# A nanobody interface on an Escherichia coli GIY-YIG nuclease family protein

The nanobody covered a surface of the target, a GIY-YIG nuclease family protein from Escherichia coli, where strands, loops and helical segments brought aromatic and aliphatic side chains together with polar ones. All structures and outcomes described here came from computational prediction, and none was measured in an assay.

Target sequence: MKQQYLYLVYAVNRHTGNNAIKLGFTTNPSQRLQQLCKRNKHWQYSAMAVFKHPTKNYVKDDEQRIHEHFKRDRISSSYSFSESPTEHYNSYIDVDIFNTLIKLGYEWVNAPIQQQVPQSAMFEWC

Starting nanobody sequence: QVQLVESGGGLVQPGRSLRLSCAASGYTVSSYSMAWYRQAPGKQRELVASIFRLGFTFYADSVKGRFTISRDNGKNTVYLQMNSLKPEDTAVYYCNVYNRQYWGQGTQVTVSS

A model of the two together, with the target as the first chain:
Amino acid sequence: MKQQYLYLVYAVNRHTGNNAIKLGFTTNPSQRLQQLCKRNKHWQYSAMAVFKHPTKNYVKDDEQRIHEHFKRDRISSSYSFSESPTEHYNSYIDVDIFNTLIKLGYEWVNAPIQQQVPQSAMFEWC
Amino acid sequence: QVQLVESGGGLVQPGRSLRLSCAASGYTVSSYSMAWYRQAPGKQRELVASIFRLGFTFYADSVKGRFTISRDNGKNTVYLQMNSLKPEDTAVYYCNVYNRQYWGQGTQVTVSS
């Protein structure tokens, strides 16, 4: 049985510089990021935070619960998102979604090694 | 009243460095996504770099590896460290808060022999 991960990924509009975040799940975070980037002309996806649950391999139900909890914070744009347009939020709630993941027992698996690491803690290419 | 003040621009030779500052008043820089933009004469304003509330960063392809965005919450200031400057980096640089129409005066950066 393949491990599923939850992820937060930032999206930056190529035309306006506006930003958003997407919450999703995947069995392959690196491949998912590449897929998101290939399919979108308007939004550049990057800076993916990946979360694993220590005892669960199936996390899709938790993803759905989180989307329901934050449904009033969903955003839309005149520039089409990639897949799952109802899974995008203003980036300013990234901390709120992160805290919800921690409360549900998720572990941030690609976090910086320590608290004093460089300000740019992750690099993703798109 | 929210105010953003850019500073640190100037005239420099290719290959040199500059650090831009964006001092904010009226809100806390750590509570929002912050970004640097630039606009060269006759061109559209383009995103250069972003820093998100969780500390993640984004860079335009043209500046990756040369520019670094950071913030100092104690000074309520966002920085753009620009190394290995090139003539094509010549522009007015602006900082902005997430999804706002308000723009500061900007700071001119000129890279020329």

Residues were numbered sequentially along each chain, without an antibody numbering scheme. The binder's CDR2 loop supplied most of the starting interface, joined by Y98 in CDR3 and framework residue L47, which lay against target V12 and G17. Each round made a replacement in the best design so far.

## CDR2 across the strands and helical surface

The first round tested F52L in the binder, whose phenylalanine had packed against Y10 and N19 on the target's strands. In this variant, the predicted interaction was weakened, and no reliable binding pose emerged. Leucine kept the hydrophobic character, so the loss may have reflected the missing flat ring.

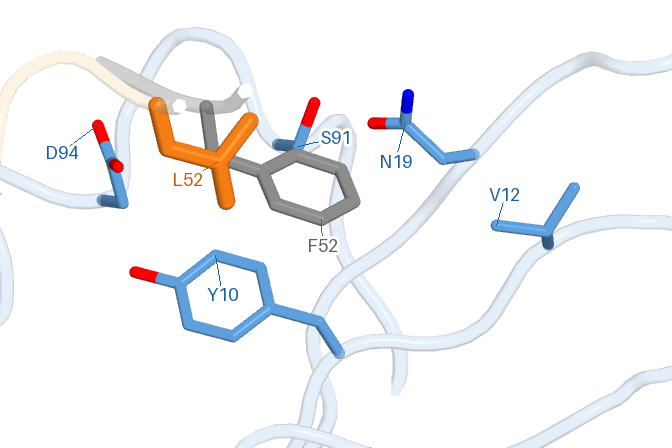
F52L near target Y10 and N19, with the old side chain in gray, the new one in orange and target residues in blue. The close-ups each come from a single predicted structure, whose polar contacts are dashed; the text counts only contacts that most of the models share.

R53Q replaced a binder arginine that hydrogen-bonded to the backbone of target Y92 and lay against Y92 and V95. The modeled complex suggested that binding was essentially unchanged, and arginine was retained. In a shifted pose, glutamine still packed on V95 and formed a hydrogen bond to D94, which perhaps compensated for the lost Y92 contacts.

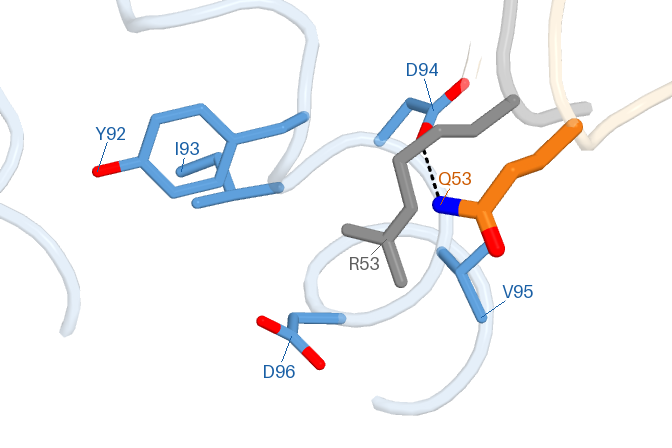
R53Q beside target Y92, D94 and V95.

Next came L54F. The binder's leucine rested against target D94, V95 and F98, and its backbone hydrogen-bonded to D94. The replacement was likely detrimental to binding. The variant could not be placed with confidence, possibly because a rigid ring was too bulky for this site.

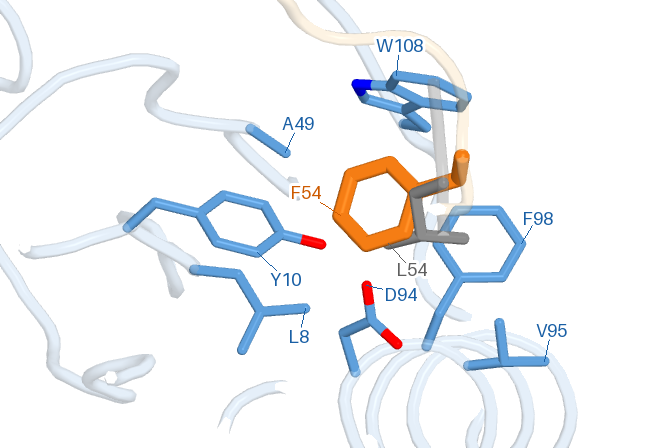
L54F among target D94, V95 and F98.

L54K put lysine in place of the same leucine, next to target D94, V95 and F98. The predicted interaction was weakened, and the pose was uncertain. Although acidic D94 was close, a charged group probably suited the nonpolar V95 and F98 poorly.

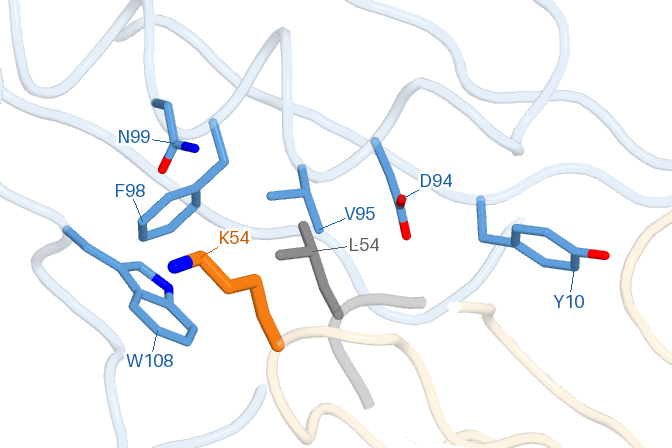
L54K near target D94, V95 and F98.

F52R exchanged the binder ring on target Y10 and N19 for arginine. Modeling suggested looser binding than in the best design so far, with no dependable pose. Arginine can stack on aromatic residues, but its charge and flexibility presumably made it a poor substitute here.

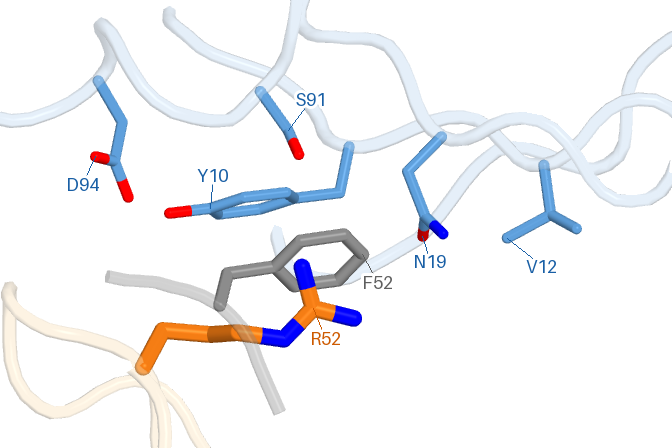
F52R next to target Y10 and N19.

F52S placed a small hydroxyl side chain at that same contact with target Y10 and N19. This was likely unfavorable for binding, and no convincing complex was obtained. Serine would have left most of the ring's space unfilled.

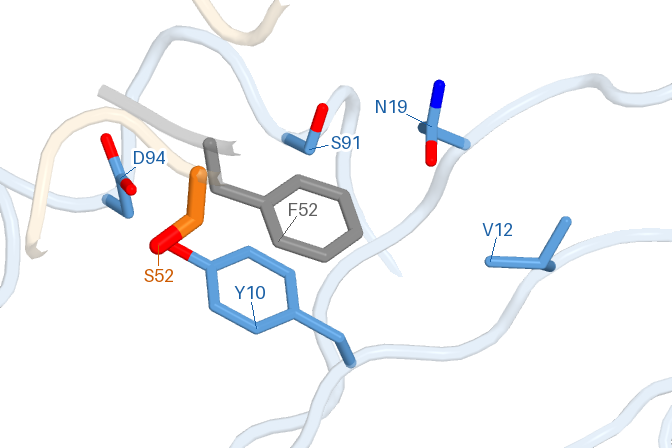
F52S facing target Y10 and N19.

## CDR3 beside target N19

The round with Y98S altered a binder tyrosine that packed against target N19, N90 and Y92 and hydrogen-bonded to N90. The predicted interaction was greatly strengthened, and this became the best design so far. The pose shifted, and serine hydrogen-bonded to N19. Binder N99 gained packing on target N18 and a hydrogen bond to the N19 backbone, while the backbone of binder R53 bonded to target D94. The tyrosine, despite its own contacts, may have prevented the neighboring residues from seating well.

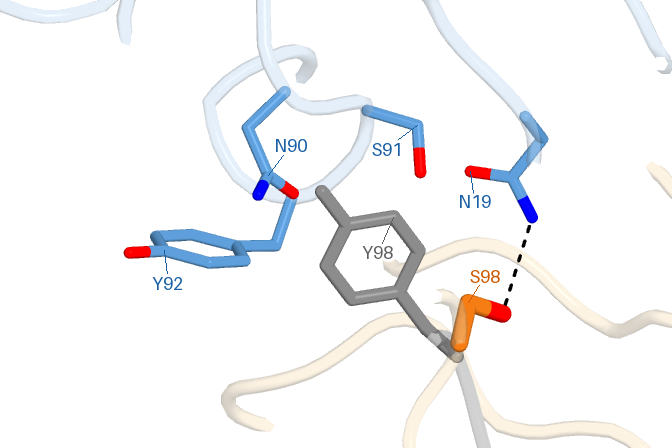
Y98S beside target N19, N90 and Y92.

## CDR2 at the helical surface and target N19

R53S was made in the Y98S design, where the binder's arginine packed on target Y92 and V95, hydrogen-bonded with Y92 and D94, and formed a salt bridge with D96. The modeled complex suggested much looser binding. Serine made only a hydrogen bond to D94, and the pose moved. Binder L47 gained contact with target V12, but binder L54 lost its D94 bond and V95 packing, and binder N99 left target N18. The long side chain had apparently helped hold the wider interface in place.

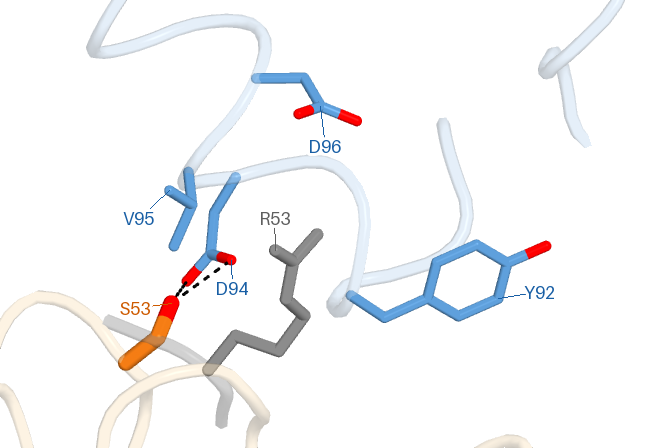
R53S near target Y92, D94, V95 and D96.

L54N substituted an amide for the binder leucine that contacted target D94, V95 and F98. It was likely highly detrimental to binding, and no trustworthy pose was found. Because asparagine is close to leucine in size, the result suggested a need for nonpolar character as well as fit.

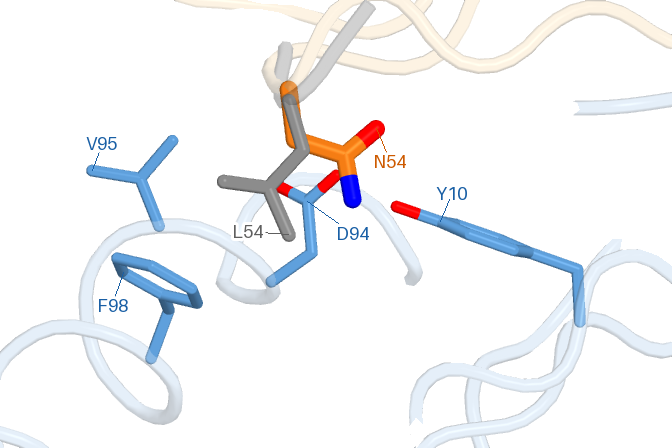
L54N, with the variant laid onto the earlier design's pose, near target D94, V95 and F98.

S50T added a methyl group to a binder serine that only grazed target N19. The predicted interaction was strengthened, and Y98S/S50T was carried forward. Threonine made similarly marginal contact with N19, so its contacts did not explain the gain.

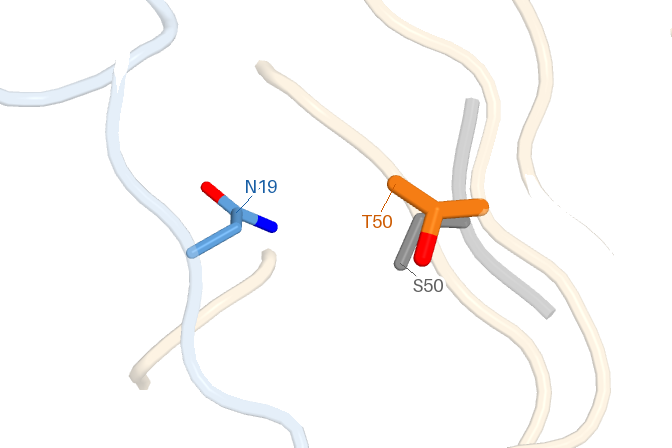
S50T next to target N19.

## CDR3 along target N18 and N19

N99K replaced the binder asparagine that lay against target N18 and hydrogen-bonded to the N19 backbone. Modeling suggested that it loosened binding sharply. In an altered pose, lysine packed on target Y92 instead, and binder K64 bonded to the backbone of target C126. The hydrogen bonds from binder L54 to target D94 and from binder S98 to target N19 disappeared. Lysine was probably too long to reproduce the asparagine's close fit.

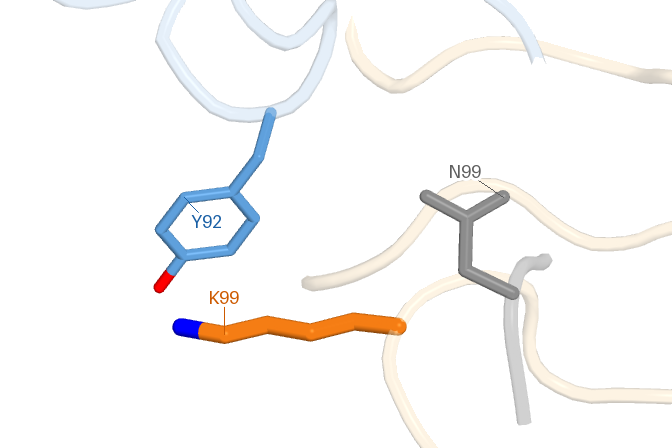
N99K near target Y92, with the old binder laid onto the new pose.

N99Q lengthened the same asparagine at target N18 and N19 by a methylene group. Relative to the best design so far, it was likely very unfavorable for binding. Glutamine hydrogen-bonded to target N19 and N90, but the pose shifted and the N18 packing was lost. An amide alone was apparently insufficient without the appropriate length.

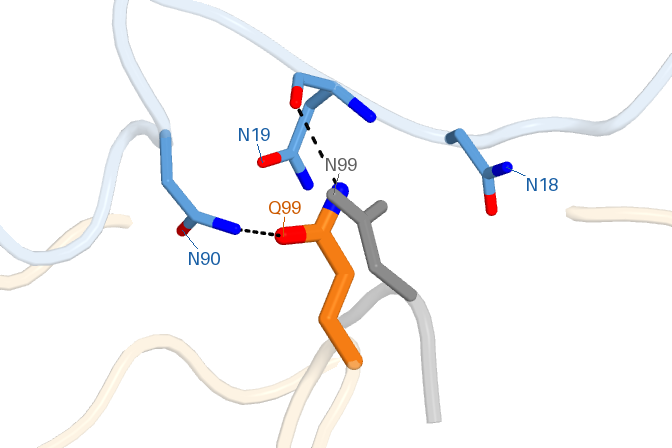
N99Q among target N18, N19 and N90.

## CDR2 from target D96 to the strands

R53N replaced the binder arginine, which in Y98S/S50T packed on target Y92 and V95, bonded to the Y92 backbone and paired with D96. The predicted interaction was weakened. Asparagine kept the Y92 hydrogen bond and bonded to D94 through its backbone, but lacked the packing and salt bridge, which plausibly accounted for the deficit.

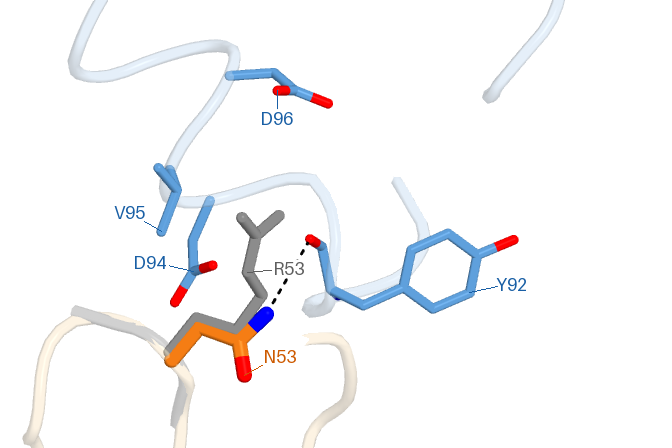
R53N beside target Y92, D94, V95 and D96.

R53A cut the side chain contacting target Y92, V95 and D96 back to a methyl group. The modeled complex suggested far looser binding. Alanine only brushed target Y10, D94 and V95. As the pose shifted, binder S33 and F52 lost their contacts with target S91, and binder L54 lost its bond to target D94, again suggesting that arginine braced its neighbors.

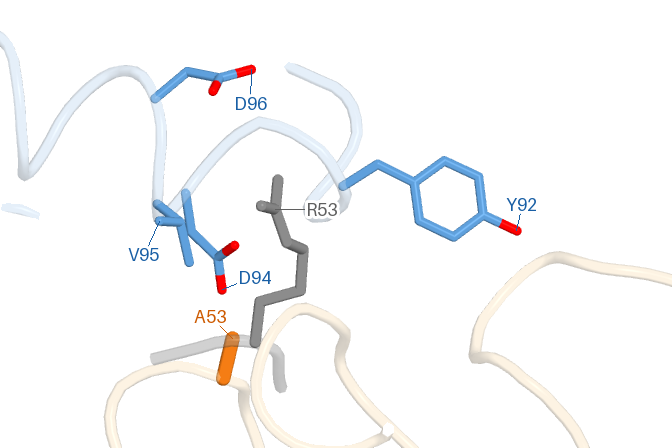
R53A facing target Y92, D94, V95 and D96.

F52H changed the binder phenylalanine, by then packed against target Y10, N19 and S91, to histidine. This was likely severely detrimental to binding, and the pose could not be established. A smaller, more polar ring seemed inadequate, which together with the earlier replacements pointed to a need for a broad hydrophobic face.

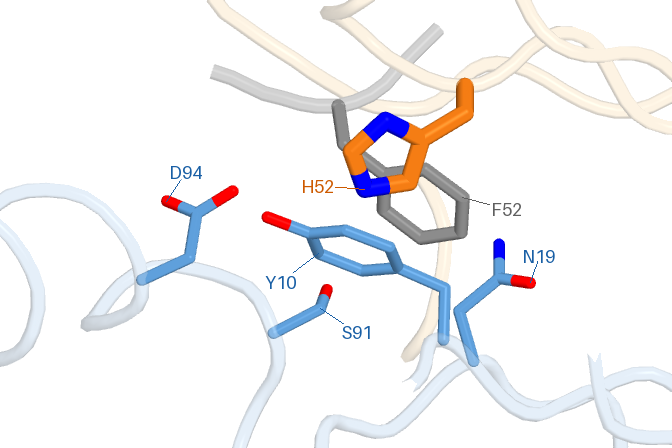
H52 of the F52H variant near target Y10, N19 and S91.

R53S was then tested in the design containing T50, removing the arginine that engaged target Y92, V95 and D96. The predicted interaction was greatly weakened. Serine scarcely reached D94 and V95, the pose shifted, and the hydrogen bonds from binder S33 to target S91 and from binder L54 to target D94 were lost. Serine appeared too short in either background.

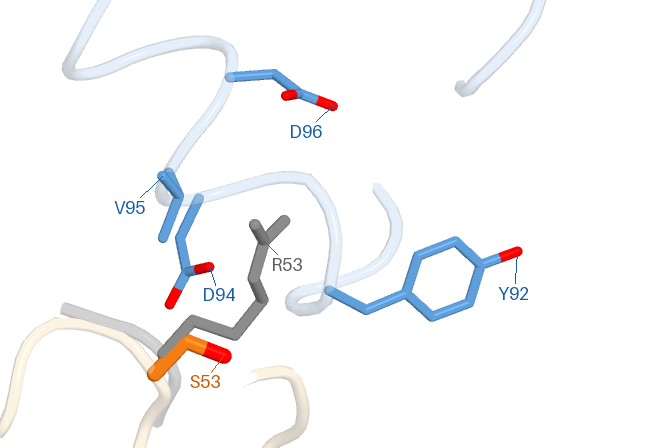
R53S in the T50 background, near target Y92, D94, V95 and D96.

F58E introduced a carboxylate where the binder's phenylalanine had rested on target V12 and Q44. Modeling suggested substantially looser binding and gave no credible pose. Losing the ring and placing a charge against nonpolar V12 could both have contributed.

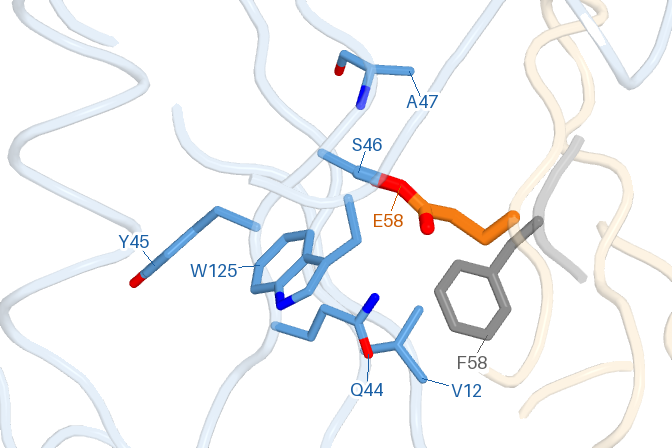
F58E beside target V12 and Q44.

## What the predictions favored on this surface

The best design overall was Y98S/S50T, which had a confidently modeled interface and was predicted to bind far better than the starting nanobody.

Final nanobody sequence: QVQLVESGGGLVQPGRSLRLSCAASGYTVSSYSMAWYRQAPGKQRELVATIFRLGFTFYADSVKGRFTISRDNGKNTVYLQMNSLKPEDTAVYYCNVSNRQYWGQGTQVTVSS

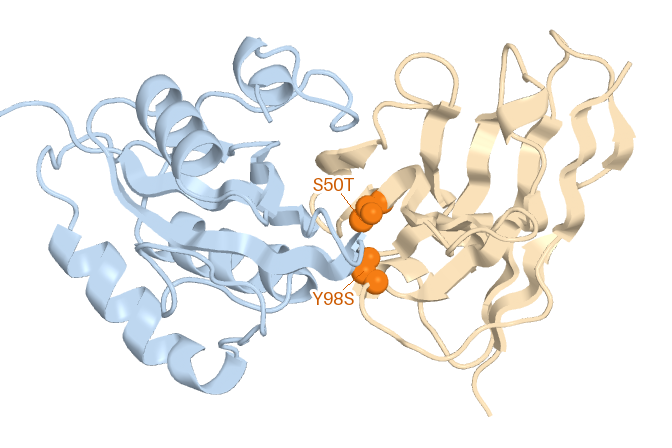
The final complex, with the target in pale blue, the binder in pale orange and the side chains changed by Y98S/S50T as orange spheres.

The predictions favored a largely hydrophobic CDR2, with phenylalanine at binder position 52 against target Y10, N19 and S91, leucine at 54 against V95 and F98, and phenylalanine at 58 against V12 and Q44. Binder F56 packed on target Y10, A47, A49 and W108, although no replacement tested its importance. Binder position 53 was best served by a long polar side chain. Arginine spanned target Y92, V95 and D96, while glutamine was comparable in the starting design, the only background in which it was tried.

Around target N18 and N19, the predictions favored compact polar residues, namely serine at binder position 98, asparagine at 99 and, for unclear reasons, threonine at 50. They argued against giving up the phenylalanine at 52, shortening 53 to asparagine, serine or alanine, putting a ring or polar group at 54, placing an acid at 58, keeping the bulky tyrosine at 98, or lengthening 99.